User: The target is a DUF3717 domain-containing protein from Burkholderiaceae.

Target sequence: MKANYSIADIEQAINYWTSHQAADSNLSLCPAARVLANIYGEMIYRRETSVAADALNGEQSRAIETALHQMELGLAP

Starting minibinder sequence: SEEEDKQLLIKELLKILDKFDEKAKKEGLTEEVKEEISEAMEEFAKKFEKIFKKNLNIIPKAFKEIAEMEMSELKREVAYEMYKSLFNYVWQ

In silico complex, binder last:
Amino acid sequence: MKANYSIADIEQAINYWTSHQAADSNLSLCPAARVLANIYGEMIYRRETSVAADALNGEQSRAIETALHQMELGLAP
Amino acid sequence: SEEEDKQLLIKELLKILDKFDEKAKKEGLTEEVKEEISEAMEEFAKKFEKIFKKNLNIIPKAFKEIAEMEMSELKREVAYEMYKSLFNYVWQ
């Protein structure tokens, strides 16, 4: 597990979770993509390039860890 | 194209940002002003719904470009309120 996640990690995780939803044409974003988008907004607003893993709550940690793990395995959501 | 759509969104977002920056300078970024921002972002979301359905991540990308522009701390806080309001509306 990483001690820090970069803004690129967050962006890639958002892309992972949203790839399925583009096909559904529904505006509703899954919870994982939502919590990561909130982190992303805070980072780009404050011009932060990384976030410490221990600063994330459990839902946020699961959202990014699942996405990065599945992408390493080549799996789609 | 995605780039053309993003630039259109940025243009419209900057109009809203300038409006609420001026209001926040006069009144502060109060809960009432935040509610007005939320209403404006709801109207924005309805206007550009077709773009959002094609590319859900275009919103973070547009806001990233806005955040990279030079602006006051108050204006950045207004932009962040716009971001939060738009995502709350889109996911509700």

Expert: Every structure and binding outcome discussed here is a computational prediction, not a measurement.

User: What happens with the binder replacement Phe63 to Tyr, in helix 3?

Expert: Predicted affinity rises sharply. Phenylalanine only grazes the target's Ile44, whereas tyrosine rests against both Ile44 and Gly41. Glycine has no side chain, so it probably leaves an exposed stretch of helix backbone that suits a ring with a polar tip. Elsewhere, binder Arg76 gains a hydrogen bond to the backbone of target Tyr45, while binder Ala67 eases away from Ile44. This mutant becomes the incumbent, the design on which further replacements are made.

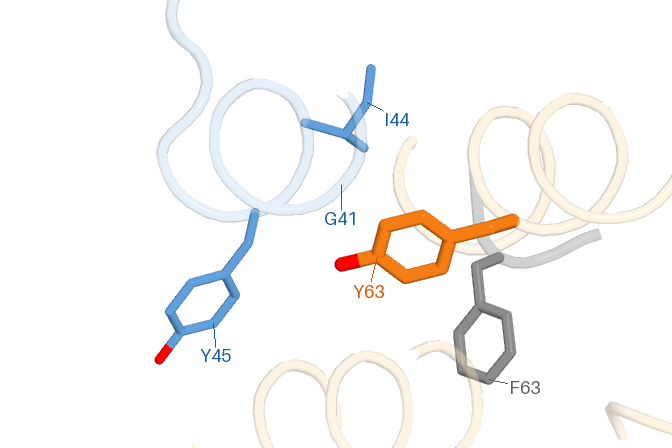
Phe63 to Tyr, with the old side chain in gray, the new one in orange, and target Gly41, Ile44 and Tyr45 in blue. The close-ups each come from a single predicted structure, whose polar contacts are dashed; the text follows the consensus of the predictions, so the two can differ.

User: What about Tyr63 to Val at the same position?

Expert: That is a large predicted loss. The mutant has no reliably modelled placement on the target, so its contacts cannot be read. A short, branched valine plausibly cannot reach across target Gly41 and Ile44 as the ring does. Tyr63 stays.

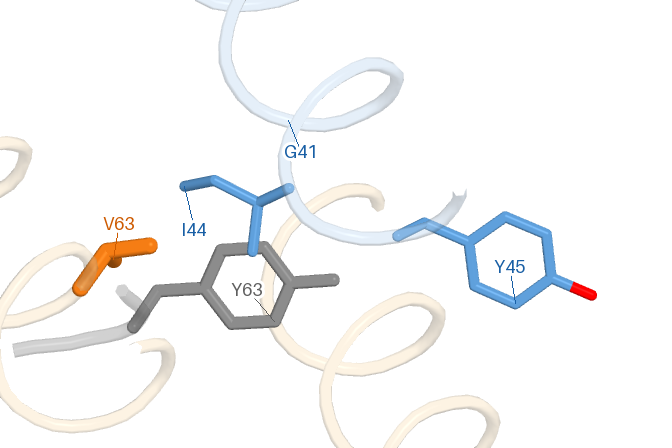
Tyr63 to Val, beside target Gly41, Ile44 and Tyr45.

User: How does Tyr80 to Leu, in the binder's helix 4, fare?

Expert: It comes out far behind in the prediction. Tyr80 lies against target Gly41, Glu42 and Tyr45, and with leucine the complex finds no dependable arrangement. This suggests that the incumbent relies on the broad aromatic surface there, and the tyrosine is kept.

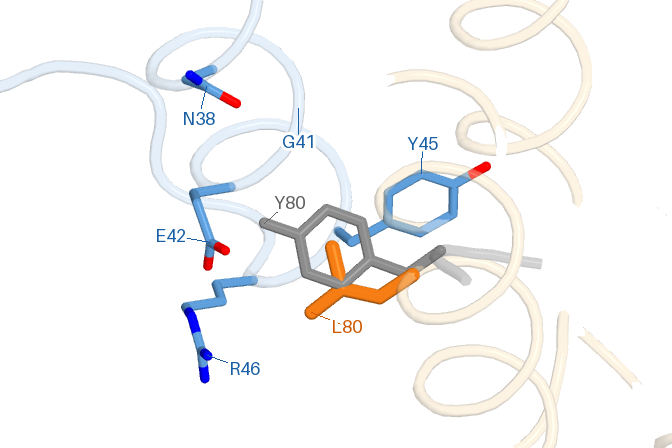
Tyr80 to Leu, with target residues including Gly41, Glu42 and Tyr45.

User: And Ala67 to Met, in helix 3?

Expert: This replacement is predicted to improve binding. Alanine hardly reaches target Ile44, but the longer, flexible methionine settles against Ile44 and Tyr45, probably covering more nonpolar surface. Binder Tyr63 and Arg76 also gain hydrogen bonds to the target backbone, at Gly41 and Ile44 respectively. Binder Phe87 picks up target Leu29, while binder Lys64 loses contact with Ile44. Met67 joins Tyr63 in the incumbent.

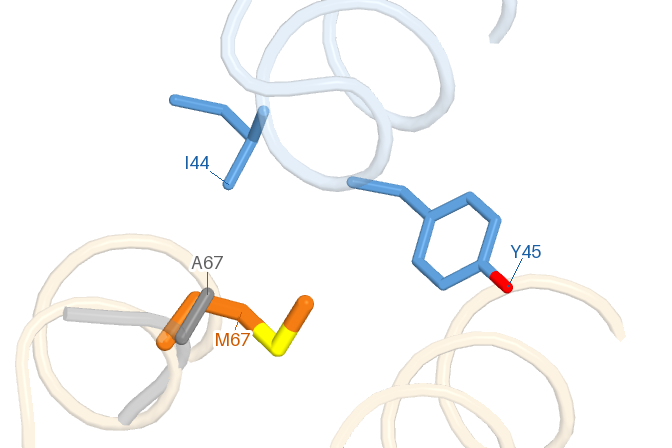
Ala67 to Met, next to target Ile44 and Tyr45.

User: What does Tyr83 to Gln do in helix 4?

Expert: Predicted affinity falls steeply. Tyrosine donates a hydrogen bond to the backbone of target Ala37 and sits against Gly41, whereas glutamine only skims Gly41. Binder Tyr63 and Tyr80 also lose interactions with that glycine, and new contacts elsewhere do not appear to compensate. Glutamine can form hydrogen bonds too, so what it lacks is probably the ring's reach and flat face. The incumbent stands.

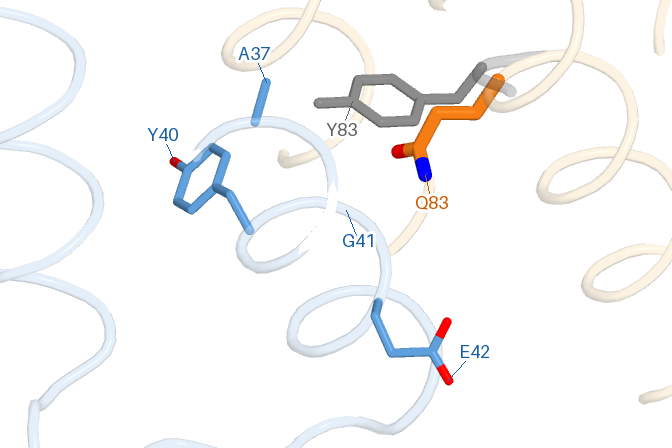
Tyr83 to Gln, with target Ala37, Tyr40, Gly41 and Glu42.

User: What comes of Lys53 to Phe, in helix 2?

Expert: Predicted affinity is about the same. Phenylalanine makes fuller contact with target Leu27, which lysine only brushes, but extra nonpolar contact at this spot seems to add little. Lys53 remains.

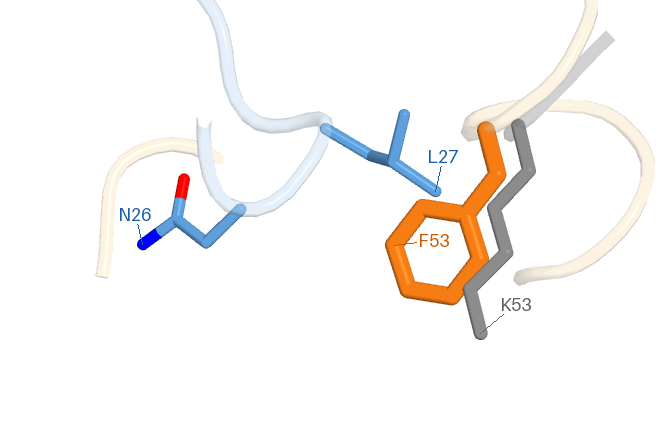
Lys53 to Phe, near target Asn26 and Leu27.

User: How about Phe87 to Val, in helix 4?

Expert: The mutant comes out ahead in the prediction. Phenylalanine touches target Leu29, Arg34 and Ala37, and valine keeps only Ala37. However, binder Tyr83 and Trp91 now close in on Ala37, and the backbone of Trp91 gains a hydrogen bond to Arg34, although binder Lys64 parts from target Tyr40. The smaller side chain may let its neighbours seat better. Val87 is carried forward.

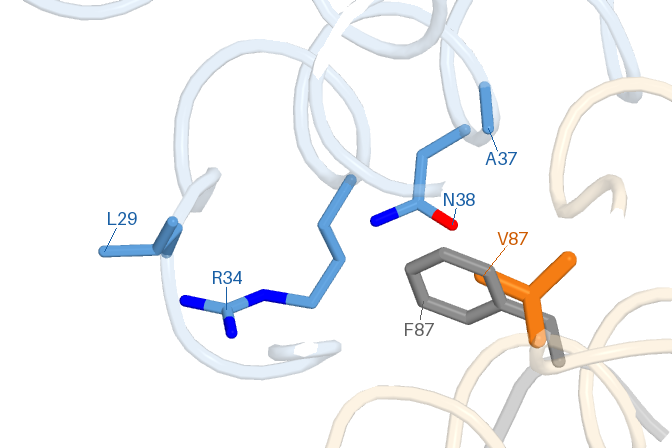
Phe87 to Val, among target Leu29, Arg34, Ala37 and Asn38.

User: What is the result of Lys64 to Asn, in helix 3?

Expert: It is level with the incumbent in the prediction. Lysine's salt bridge to target Glu11 gives way to asparagine's contact with target Tyr40. Either the exchange is even or neither interaction contributes much. Lys64 is retained.

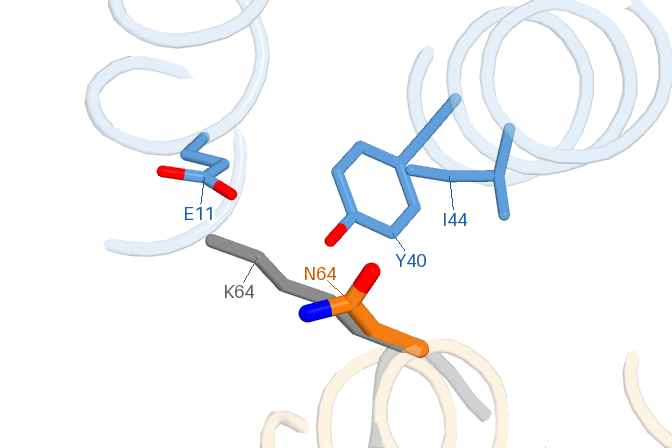
Lys64 to Asn, with target Glu11, Tyr40 and Ile44.

User: And Arg76 to Tyr, in helix 4?

Expert: Predicted binding hardly changes. Arginine forms hydrogen bonds to the backbone of target Ile44 and Tyr45, but it also lies against target Arg47, another positive charge. Tyrosine gives up those bonds and leans on Tyr45 and Arg47. Relief from repulsion may offset the lost bonds. The incumbent keeps Arg76.

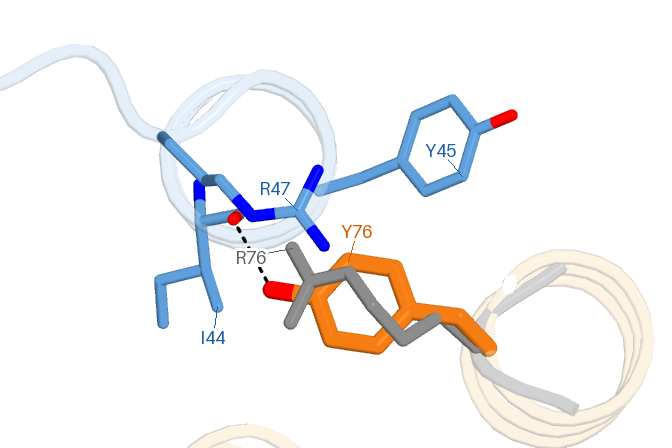
Arg76 to Tyr, alongside target Ile44, Tyr45 and Arg47.

User: What follows from Asn57 to Met, in helix 3?

Expert: There is no clear predicted gain or loss. A hydrogen bond to target Asn15 is traded for packing against Ile14 and Asn15, apparently of similar worth. Asn57 stays.

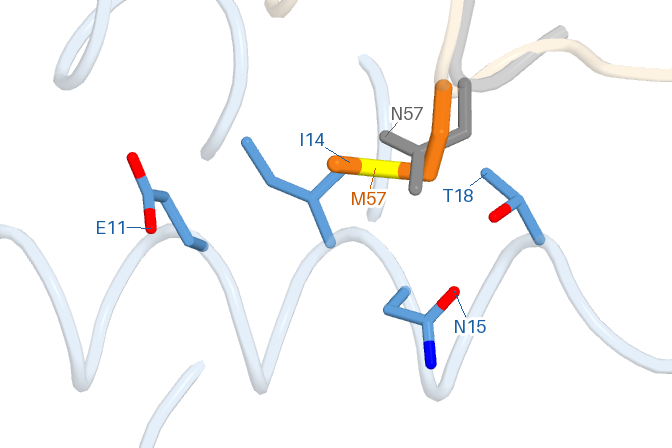
Asn57 to Met, near target Glu11, Ile14, Asn15 and Thr18.

User: How does Trp91 to Tyr do, in the loop at the binder's C-terminus?

Expert: Predicted affinity is higher. Both rings contact target Thr18, Ala33, Arg34 and Ala37, and both residues form a hydrogen bond to Arg34 through their own backbone, so the contacts do not explain the difference. Tyr91 enters the incumbent.

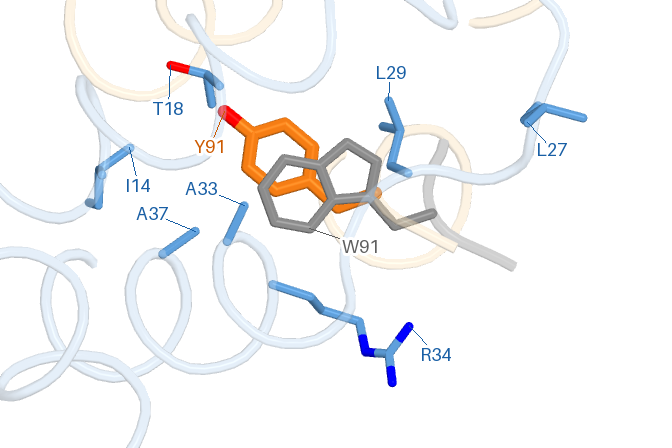
Trp91 to Tyr, with target residues including Thr18, Ala33, Arg34 and Ala37.

User: What about Glu12 to Lys, in helix 1?

Expert: Predicted affinity holds steady. Neither side chain keeps up any contact with the target, which is probably why reversing the charge matters so little. The replacement is not adopted.

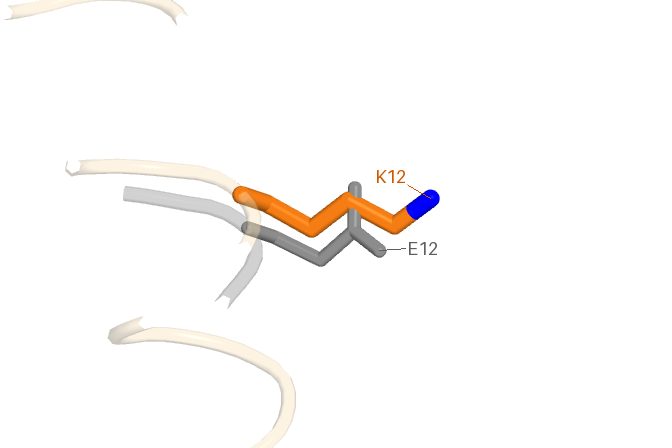
Glu12 to Lys, with no target residue near enough to be drawn.

User: And Glu77 to Gly, in helix 4?

Expert: The prediction is essentially unchanged. Glutamate rests against target Tyr45, which glycine scarcely reaches. That contact looks dispensable, perhaps because binder Met67 and Tyr80 also cover Tyr45. Glu77 remains.

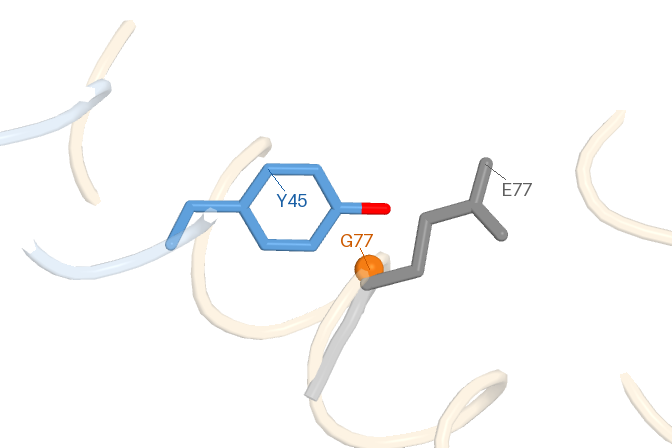
Glu77 to Gly, beside target Tyr45.

User: What does Tyr80 to Leu do on the present incumbent?

Expert: This time predicted affinity stays about the same. Leucine keeps the contacts with target Gly41 and Tyr45 but loses Glu42. Meanwhile binder Arg76 settles against Tyr45, and binder Asn88 gains a hydrogen bond to target Asn38. Since the earlier large predicted loss, the binder has acquired Met67, Val87 and Tyr91. Together they seem to reduce its dependence on this ring, though no mutant isolates which is responsible. The incumbent still carries Tyr80.

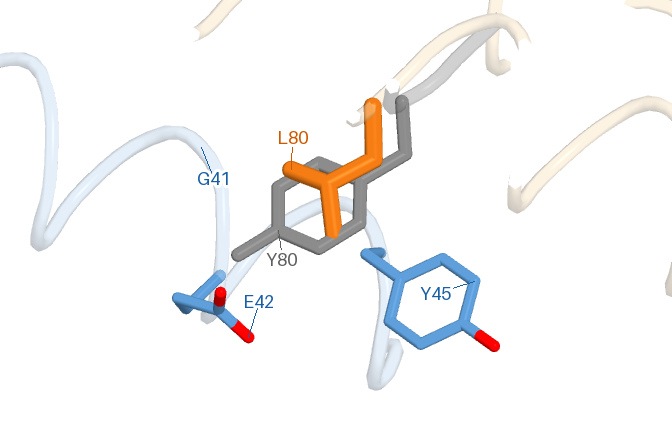
Tyr80 to Leu, next to target Gly41, Glu42 and Tyr45.

User: How does Asn57 to Thr, in helix 3, compare?

Expert: It roughly ties with the incumbent in the prediction. Threonine touches target Asn15 and Thr18 in place of forming asparagine's hydrogen bond to Asn15. As with methionine, that bond appears replaceable. Asn57 is kept.

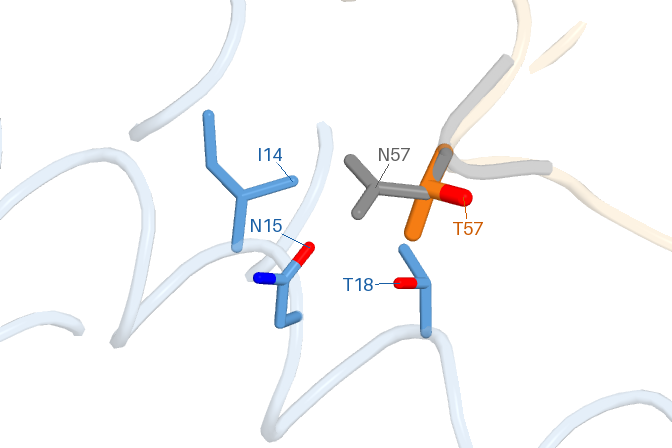
Asn57 to Thr, with target Ile14, Asn15 and Thr18.

User: What happens with Tyr83 to Ala, in helix 4?

Expert: It is predicted to impair binding severely, and no trustworthy bound arrangement emerges. Alanine's methyl group cannot supply tyrosine's hydrogen bond to the backbone of target Ala37 and is probably too short to cover Gly41. Together with the glutamine result, this points to a need for the tyrosine, though it does not separate the roles of ring and hydroxyl. Tyr83 stays.

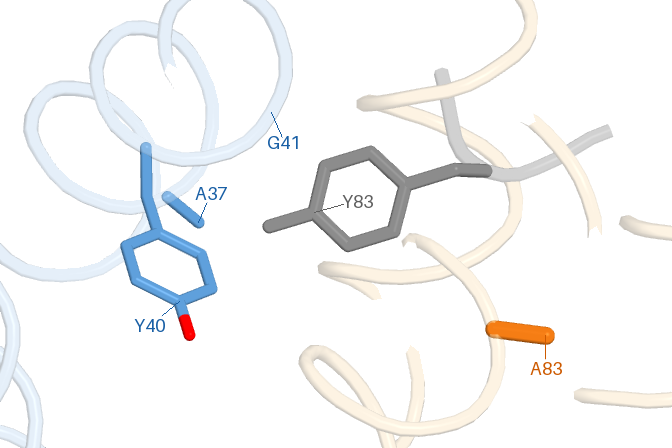
Tyr83 to Ala, laid onto the earlier design's pose, with target Ala37, Tyr40 and Gly41.

User: Which design is best overall?

Expert: It is the incumbent carrying Phe63 to Tyr, Ala67 to Met, Phe87 to Val and Trp91 to Tyr. Its predicted affinity is far higher than that of the start, and its interface is modelled with confidence.

Final sequence: SEEEDKQLLIKELLKILDKFDEKAKKEGLTEEVKEEISEAMEEFAKKFEKIFKKNLNIIPKAYKEIMEMEMSELKREVAYEMYKSLVNYVYQ

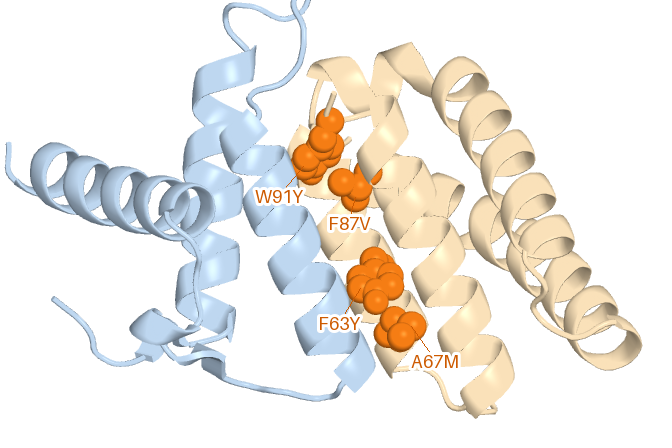
The whole final complex, with the target in pale blue, the binder in pale orange, and side chains that differ from the start as orange spheres.

User: What does this target want from a binder?

Expert: The predictions favor close coverage of the target's helical surface at Ala37, Gly41, Ile44 and Tyr45, supplied by binder helices 3 and 4. The clearest preference is for tyrosine at binder positions 63 and 83, where the rings lie against Gly41 and the hydroxyls can reach the target backbone. At binder position 67, the long, nonpolar methionine is favored over alanine and extends to target Ile44 and Tyr45. Around target Ala37, more bulk is not always preferred: valine beats phenylalanine at binder position 87, and tyrosine beats tryptophan at 91.

The replacements tried at binder positions 12, 53, 57, 64, 76 and 77 make little predicted difference, even when a salt bridge or hydrogen bond is lost. Tyrosine is the safer choice at binder position 80, since leucine is tolerated only in the later design. Above all, the predictions argue against exchanging binder Tyr63 or Tyr83 for a smaller, nonaromatic side chain.